A binder for this site on the hemerythrin-like domain-containing protein from Bacillota faces a mixed chemical problem. The largely helical surface sets nonpolar side chains among glutamines and charged groups, so a partner must cover the former without leaving the latter stripped of water and unpaired. All structures and binding outcomes here come from a predictive model, and none from experiment.

Target sequence: MLWKETYALGVPLIDGQHKELFSRVEAFFQVLRSKDTWEEKIPKLNETLEFMKGYVVEHFRDEEEYQKRINYPGYEAHEQIHSSMVQYVLEVSKEFEEAADNSEKLMQQFGGKLLAWLINHVAAEDQRIADYAKKEGGKVNGR

Starting design, a 64-residue minibinder: MAEEYIERIREIFEKYGASDEFFNEFGEIIFEFLEEASERYSEEEQERLLDLLIDALQELLESQ

Co-folded model of the target and the binder:
Amino acid sequence: MLWKETYALGVPLIDGQHKELFSRVEAFFQVLRSKDTWEEKIPKLNETLEFMKGYVVEHFRDEEEYQKRINYPGYEAHEQIHSSMVQYVLEVSKEFEEAADNSEKLMQQFGGKLLAWLINHVAAEDQRIADYAKKEGGKVNGR
Amino acid sequence: MAEEYIERIREIFEKYGASDEFFNEFGEIIFEFLEEASERYSEEEQERLLDLLIDALQELLESQ
Repeated sequence: MLWKETYALGVPLIDGQHKELFSRVEAFFQVLRSKDTWEEKIPKLNETLEFMKGYVVEHFRDEEEYQKRINYPGYEAHEQIHSSMVQYVLEVSKEFEEAADNSEKLMQQFGGKLLAWLINHVAAEDQRIADYAKKEGGKVNGR
Repeated sequence: MAEEYIERIREIFEKYGASDEFFNEFGEIIFEFLEEASERYSEEEQERLLDLLIDALQELLESQ
């Protein structure tokens, strides 16, 4: 299981969504590496792309609401990172629908980029939000 | 530093039967990740993120 407890921010909604995203990445790779023919893989990979297009938007909105609630000073920079990823997913989904050649390479590239992005985002960028919340919680109590 | 992590990834792909072409595509993605990370994170943070990525790749390849 790709999810690690060290990824947890301590925000149950967001942690559950991150866990779901890691599970979806794992399932995506399992399809890519399966013994199925490429034609059999296509509808399964499309299912993940369609899920991602909706779910990342919902997840990013929930995460951004949390950032606003705690007055996270990095909100605007973080929102840009989210917007860039949404655009990437939309572009990959469109390219996959239109591709006649190299669609398997496109999905391998998407899987790798999604995995790398997810780890970086959850383990570094989102941890900065949690660290801020802990400092502000202690600061509020110590003021 | 990047070269050592790329070689570790190559060793994992060789161990689990991944093709060199598959590795090359992932290698390009990892290289882009390292360049972006170097602008945002300390050297220590970059190493931690790379270790997590390599562990995740190994788990994905082992699960099949």

The binder meets the target mainly through its second and third helices. Each candidate is made from, and compared with, the best design so far, called the incumbent.

## Candidate 1: L60I

Binder Leu60, in helix 3, lies against target Leu2, Glu26 and Phe29 and makes a backbone hydrogen bond to Arg33. L60I leaves predicted binding essentially unchanged and is not kept. Isoleucine retains all but the Glu26 contact, suggesting that either isomer suits this patch.

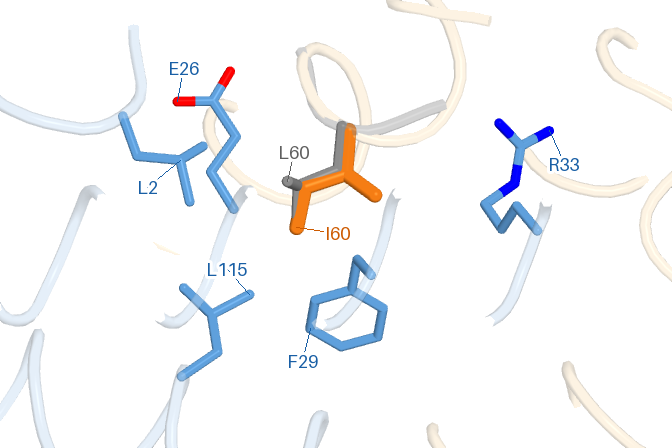
L60I, with the old side chain in gray, the new in orange, and target Leu2, Glu26, Phe29, Arg33 and Leu115 in blue. In every panel, a dashed line is a polar contact in that particular model; only those that persist from model to model count as bonds in the text.

## Candidate 2: E25I

E25I replaces a helix 2 glutamate that rests against target Lys105. Predicted binding is stronger, and this candidate becomes the incumbent. The isoleucine lies instead against target Gln108 and Gln109, probably covering their methylene groups at a lower desolvation cost than a carboxylate would pay.

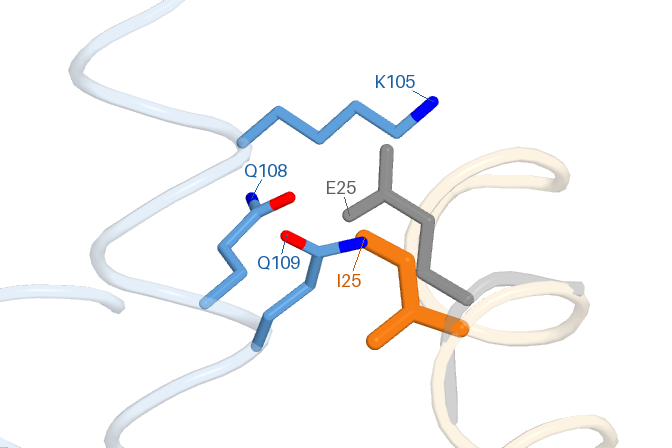
E25I with target Lys105, Gln108 and Gln109.

## Candidate 3: L60I

L60I recurs on the new incumbent, where the leucine still touches target Leu2, Glu26 and Phe29. The mutation is predicted to be harmless but is not adopted. Isoleucine again holds the nonpolar partners and gives up Glu26, a contact that appears dispensable.

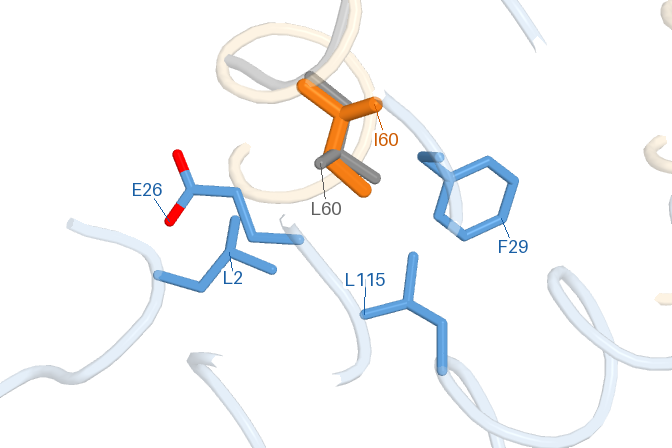
L60I with target Leu2, Glu26, Phe29 and Leu115.

## Candidate 4: F22T and L34M

Both mutations fall in helix 2, where binder Phe22 contacts target Phe29 and Gln108, while binder Leu34 has no lasting partner on the target. The candidate is predicted to bind about as well as the incumbent, which stays. The threonine hydrogen-bonds to Gln108, binder Leu57 reaches target Leu115, and the methionine remains unengaged. These gains may offset the lost aromatic contact.

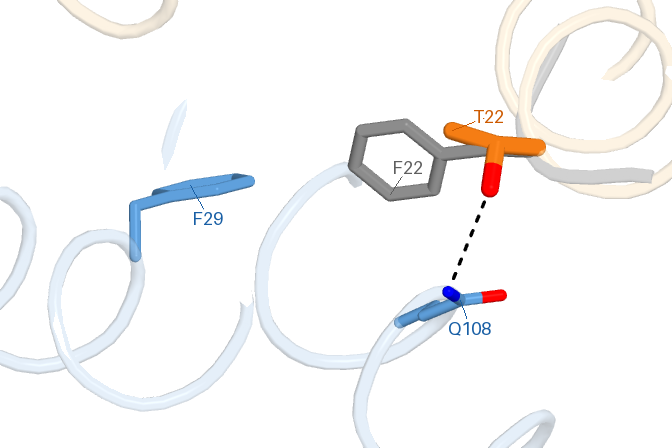
F22T with target Phe29 and Gln108.

## Candidate 5: S63Q

Binder Ser63, at the end of helix 3, only grazes target Gln30. S63Q makes no appreciable difference to predicted binding and is set aside. The longer amide hydrogen-bonds to target Glu26 and Gln30, while binder Glu59 trades its salt bridge with target Lys4 for contact with Met1. The new bonds may do little more than replace bonds to water.

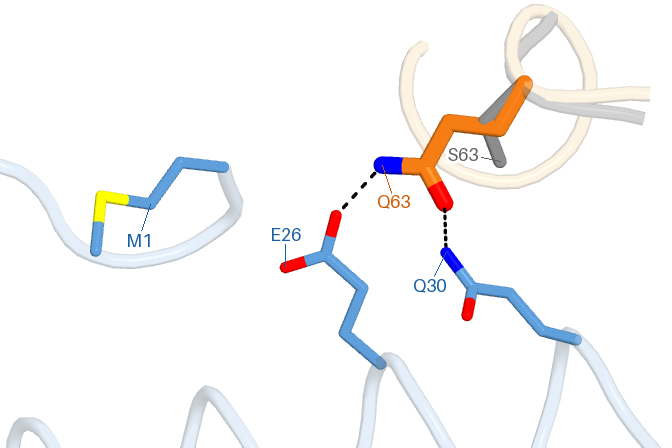
S63Q with target Met1, Glu26 and Gln30.

## Candidate 6: E21T

E21T shortens a helix 2 side chain that just reaches target Lys105. Predicted binding holds level, and the incumbent stands. Threonine brushes target Gln108 instead, apparently exchanging one marginal contact for another.

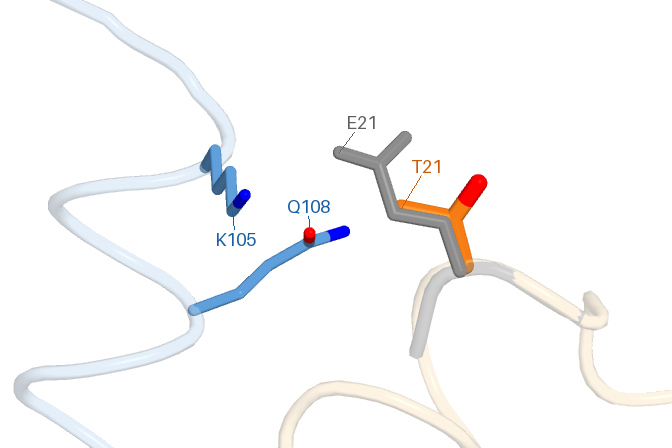
E21T with target Lys105 and Gln108.

## Candidate 7: E11R

E11R reverses a charge in helix 1, away from the target. It is predicted to be neutral and is dropped. The arginine finds no partner either, probably because it is too distant, although binder Glu59 gains a hydrogen bond to the backbone of target Met1.

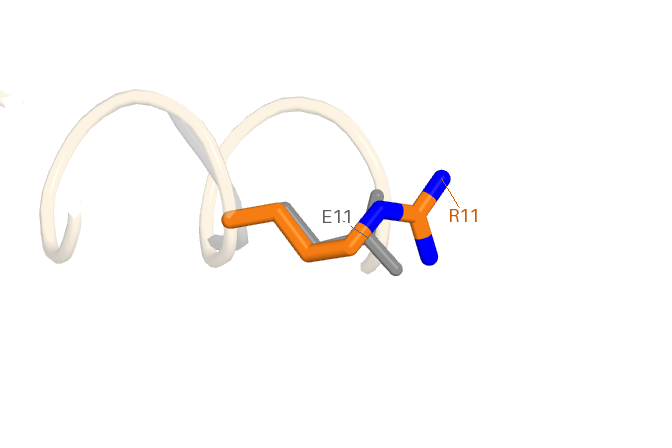
E11R, with no target residue near enough to draw.

## Candidate 8: L50M and D55E

Neither Leu50 nor Asp55, in the binder's third helix, consistently touches the target. Together L50M and D55E are predicted to be harmless, without displacing the incumbent. The methionine stays out of contact, but the longer glutamate forms a salt bridge with target Lys4. Water may screen this ion pair enough to limit its value.

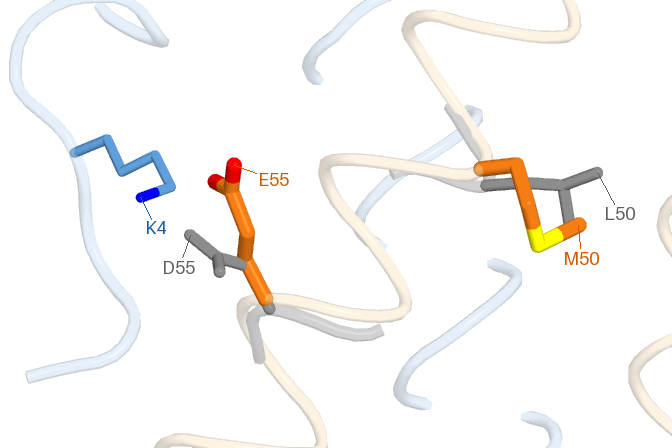
D55E and L50M with target Lys4.

## Candidate 9: F22S and F23M

In helix 2, F22S removes the ring that meets target Phe29 and Gln108, and F23M replaces a neighbour with no regular target partner. Predicted binding is much the same, so neither is retained. Serine hydrogen-bonds to Gln108 as threonine did, and methionine adds no contact. A small hydroxyl side chain thus seems an adequate substitute at binder position 22.

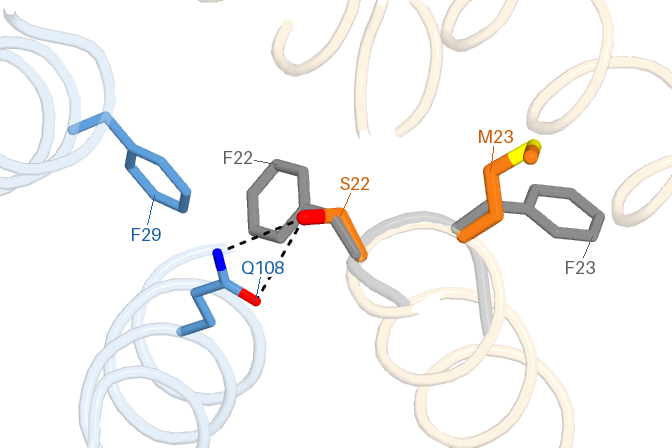
F22S and F23M with target Phe29 and Gln108.

## Candidate 10: F26I

Binder Phe26, in helix 2, sits against target Phe29 and Gly112. F26I is predicted neither to improve nor to impair binding, and is not kept. Isoleucine scarcely reaches Gly112, but binder Leu57 now meets target Leu115, perhaps compensating for the missing ring.

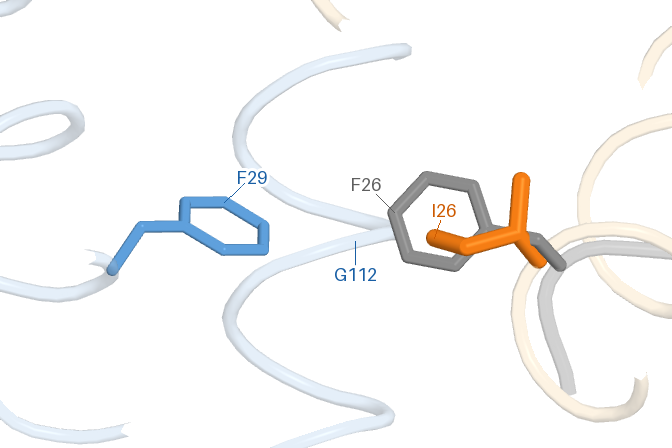
F26I with target Phe29 and Gly112.

## Candidate 11: E21N

E21N puts an amide in place of the binder glutamate that skims target Lys105. Predicted binding does not shift appreciably, and the incumbent remains. Asparagine hydrogen-bonds to target Gln108, yet, as with threonine, this peripheral position seems to count for little.

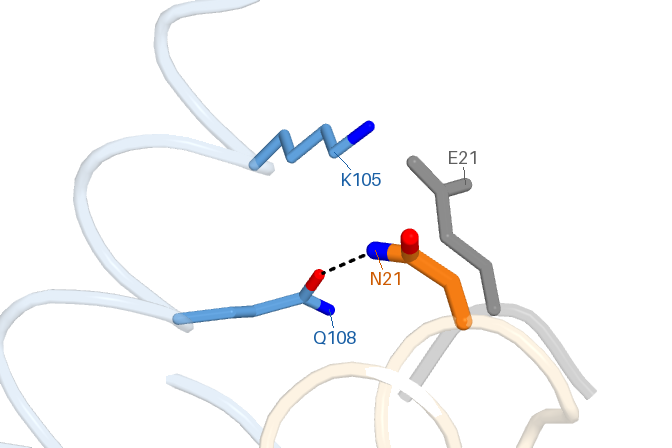
E21N with target Lys105 and Gln108.

## Candidate 12: A56F

Binder Ala56, in helix 3, rests against target Leu115. With A56F, predicted binding is far weaker, and the mutation is rejected. The ring touches target Leu2, Lys4, Tyr7, Phe22, Leu115 and Ile119. These added contacts probably reflect crowding, since a phenyl group in a space suited to a methyl group can strain the surrounding fit.

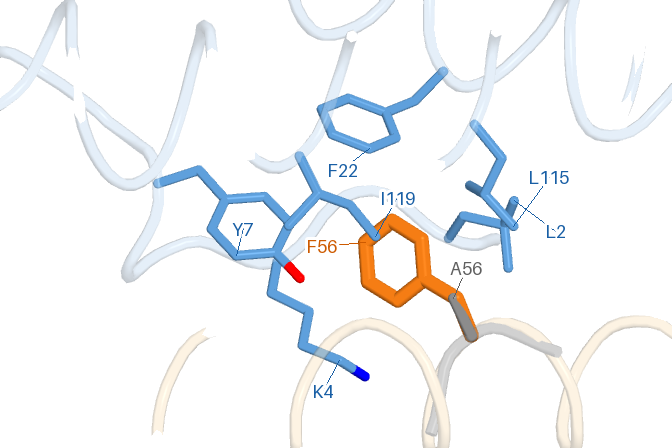
A56F with target Leu2, Lys4, Tyr7, Phe22, Leu115 and Ile119.

## Candidate 13: F33L and L60R

F33L alters the helix 2 residue that covers target Asn120, and L60R replaces the leucine beside target Leu2, Glu26 and Phe29. This candidate is predicted to bind far worse and is discarded. The model cannot place it reliably, so its contacts are unknown. A charge forced among nonpolar side chains could be responsible, as could the lost ring.

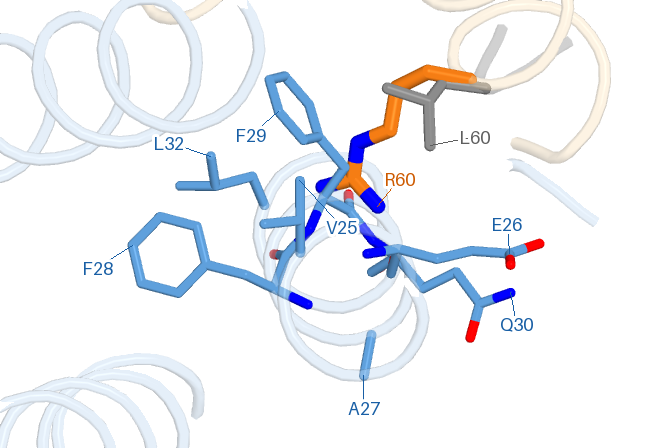
L60R, overlaid on the earlier design's pose, with target residues including Glu26, Phe29 and Gln30.

## Candidate 14: E36N and S63Q

E36N neutralizes a helix 2 glutamate with no persistent target contact, while S63Q again lengthens the serine that grazes target Gln30. The pair is predicted to strengthen binding, and both mutations pass into the incumbent. The glutamine hydrogen-bonds to target Glu26 and Gln30 as before, the asparagine remains unengaged, and binder Glu32 and Tyr41 lose contact with target Lys113 and Asn120, respectively. Since S63Q alone was neutral, E36N appears to contribute, by itself or in combination, but the contacts do not explain how.

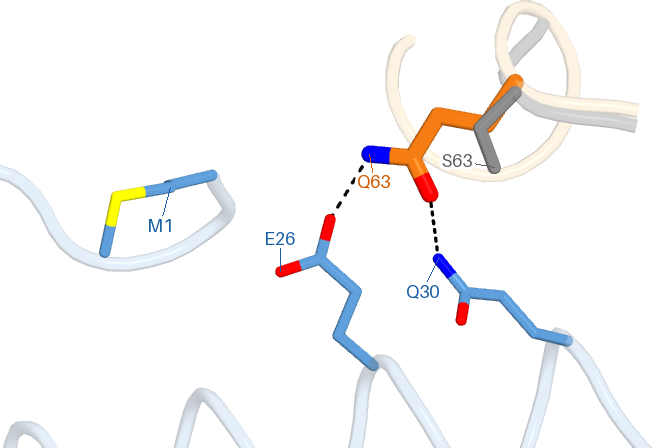
S63Q with target Met1, Glu26 and Gln30.

## Candidate 15: F22I and F33Y

Binder Phe22 now touches target Phe29, Arg33 and Gln108, and binder Phe33 still covers target Asn120. F22I with F33Y is predicted to impair binding severely, so the incumbent stays. Isoleucine keeps only Gln108, while tyrosine hydrogen-bonds to Asn120. Because binder position 22 tolerated smaller residues earlier, suspicion falls on F33Y, whose hydroxyl may be costly to bury, but neither mutation is tested alone.

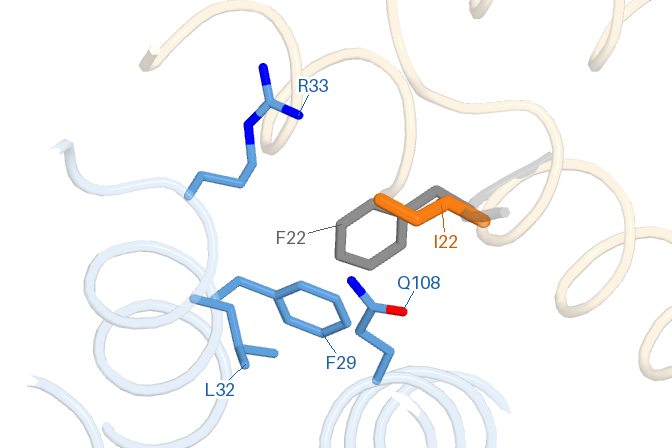
F22I with target Phe29, Leu32, Arg33 and Gln108.

## Candidate 16: R40K and Q63E

R40K changes a loop arginine that forms a salt bridge with target Glu125 and a backbone hydrogen bond to Arg128. Q63E changes the amide bonded to target Glu26 and Gln30. The combination is predicted to be harmful and is not kept. Lysine preserves those loop interactions, whereas glutamate loses the amide's hydrogen bonds and sits near the like charge of Glu26. Repulsion there is the likelier cause, although R40K cannot be excluded.

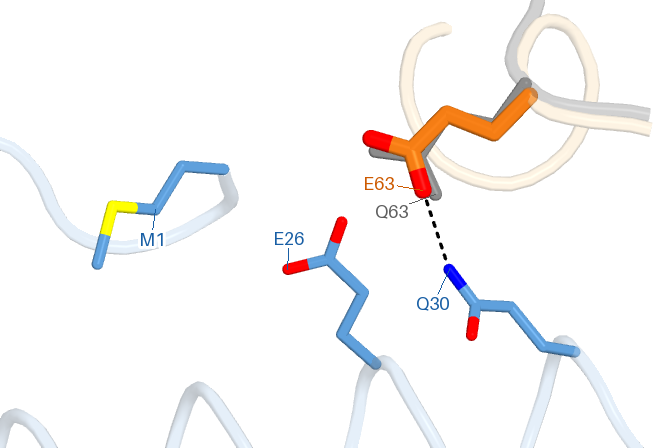
Q63E with target Met1, Glu26 and Gln30.

## Candidate 17: F26M

F26M substitutes a flexible thioether for the binder ring lying against target Phe29 and Gly112. The candidate is predicted to bind better and takes over as incumbent. Methionine keeps the Gly112 contact, binder Glu32 regains its salt bridge with target Lys113, and binder Leu57 meets target Leu115. That last contact also appeared with the neutral F26I, so the advantage may lie in letting the helices settle while still covering the glycine, which isoleucine hardly reaches.

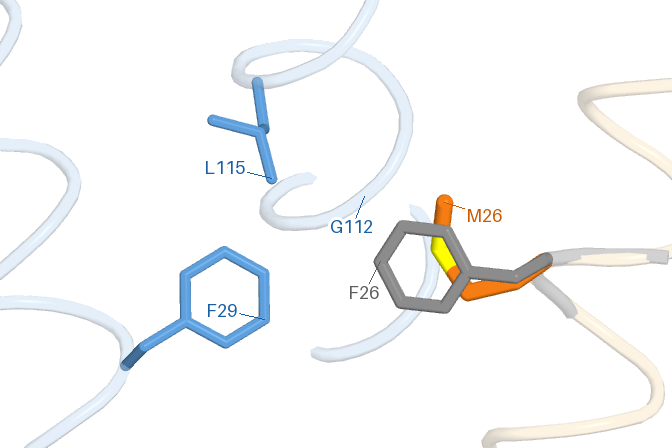
F26M with target Phe29, Gly112 and Leu115.

## Candidate 18: E62A

Binder Glu62, late in helix 3, has no stable partner on the target. E62A is predicted to be harmless and is not carried forward. Alanine is equally uninvolved, consistent with a position outside the interface.

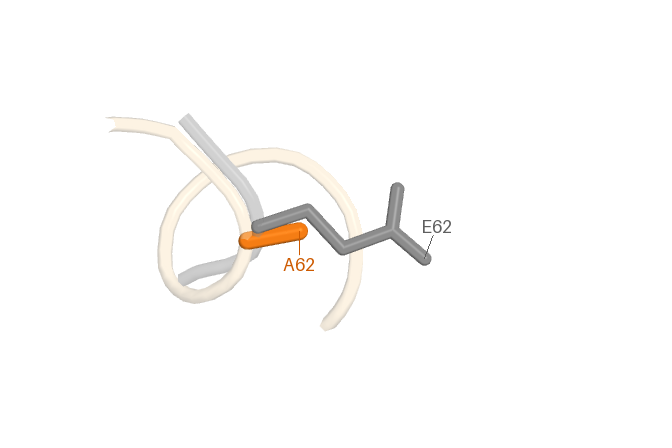
E62A, with no target residue near enough to draw.

## Candidate 19: L60I

L60I is applied to the present incumbent, whose leucine contacts target Leu2, Glu26 and Phe29. Predicted binding is again about equal, and leucine stays. Isoleucine keeps Leu2 and Phe29, which suggests that nonpolar coverage matters more here than branching.

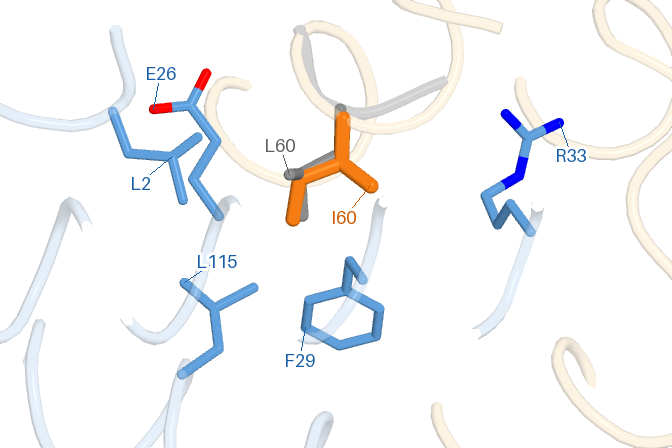
L60I with target Leu2, Glu26, Phe29, Arg33 and Leu115.

## The resulting design

The best design overall is candidate 17, carrying E25I, F26M, E36N and S63Q. It is predicted to bind far better than the starting design, and its interface is modelled with confidence.

Final sequence: MAEEYIERIREIFEKYGASDEFFNIMGEIIFEFLENASERYSEEEQERLLDLLIDALQELLEQQ

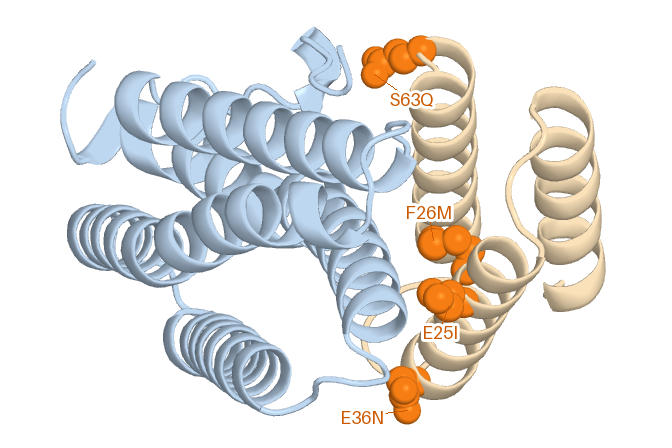
The final complex, with the target in pale blue, the binder in pale orange, and side chains that differ from the start as orange spheres.

The predictions favor a closely fitted nonpolar centre. On binder helix 2, this means isoleucine at position 25 against target Gln108 and Gln109, and flexible methionine at 26, beside Ile29, over target Gly112. On helix 3, binder Leu49, Leu52, Leu53, Leu57 and the small Ala56 cover the target surface around Leu115 and Ile119, while leucine or isoleucine at binder position 60 meets target Leu2 and Phe29.

Around this centre, the favored design pairs binder Glu32, Arg40 and Glu45 with target Lys113, Glu125 and Arg128, although none of these pairs is tested in isolation. Neutral amides at binder positions 36 and 63 are favored together, whereas extra polar contacts from positions 21, 22 and 55 bring no evident gain. The predictions argue most directly against a bulky ring at binder position 56. Less certainly, because the evidence comes from paired mutations, they favor keeping binder Phe33 and avoiding both arginine at position 60 and an acid at position 63, next to target Glu26.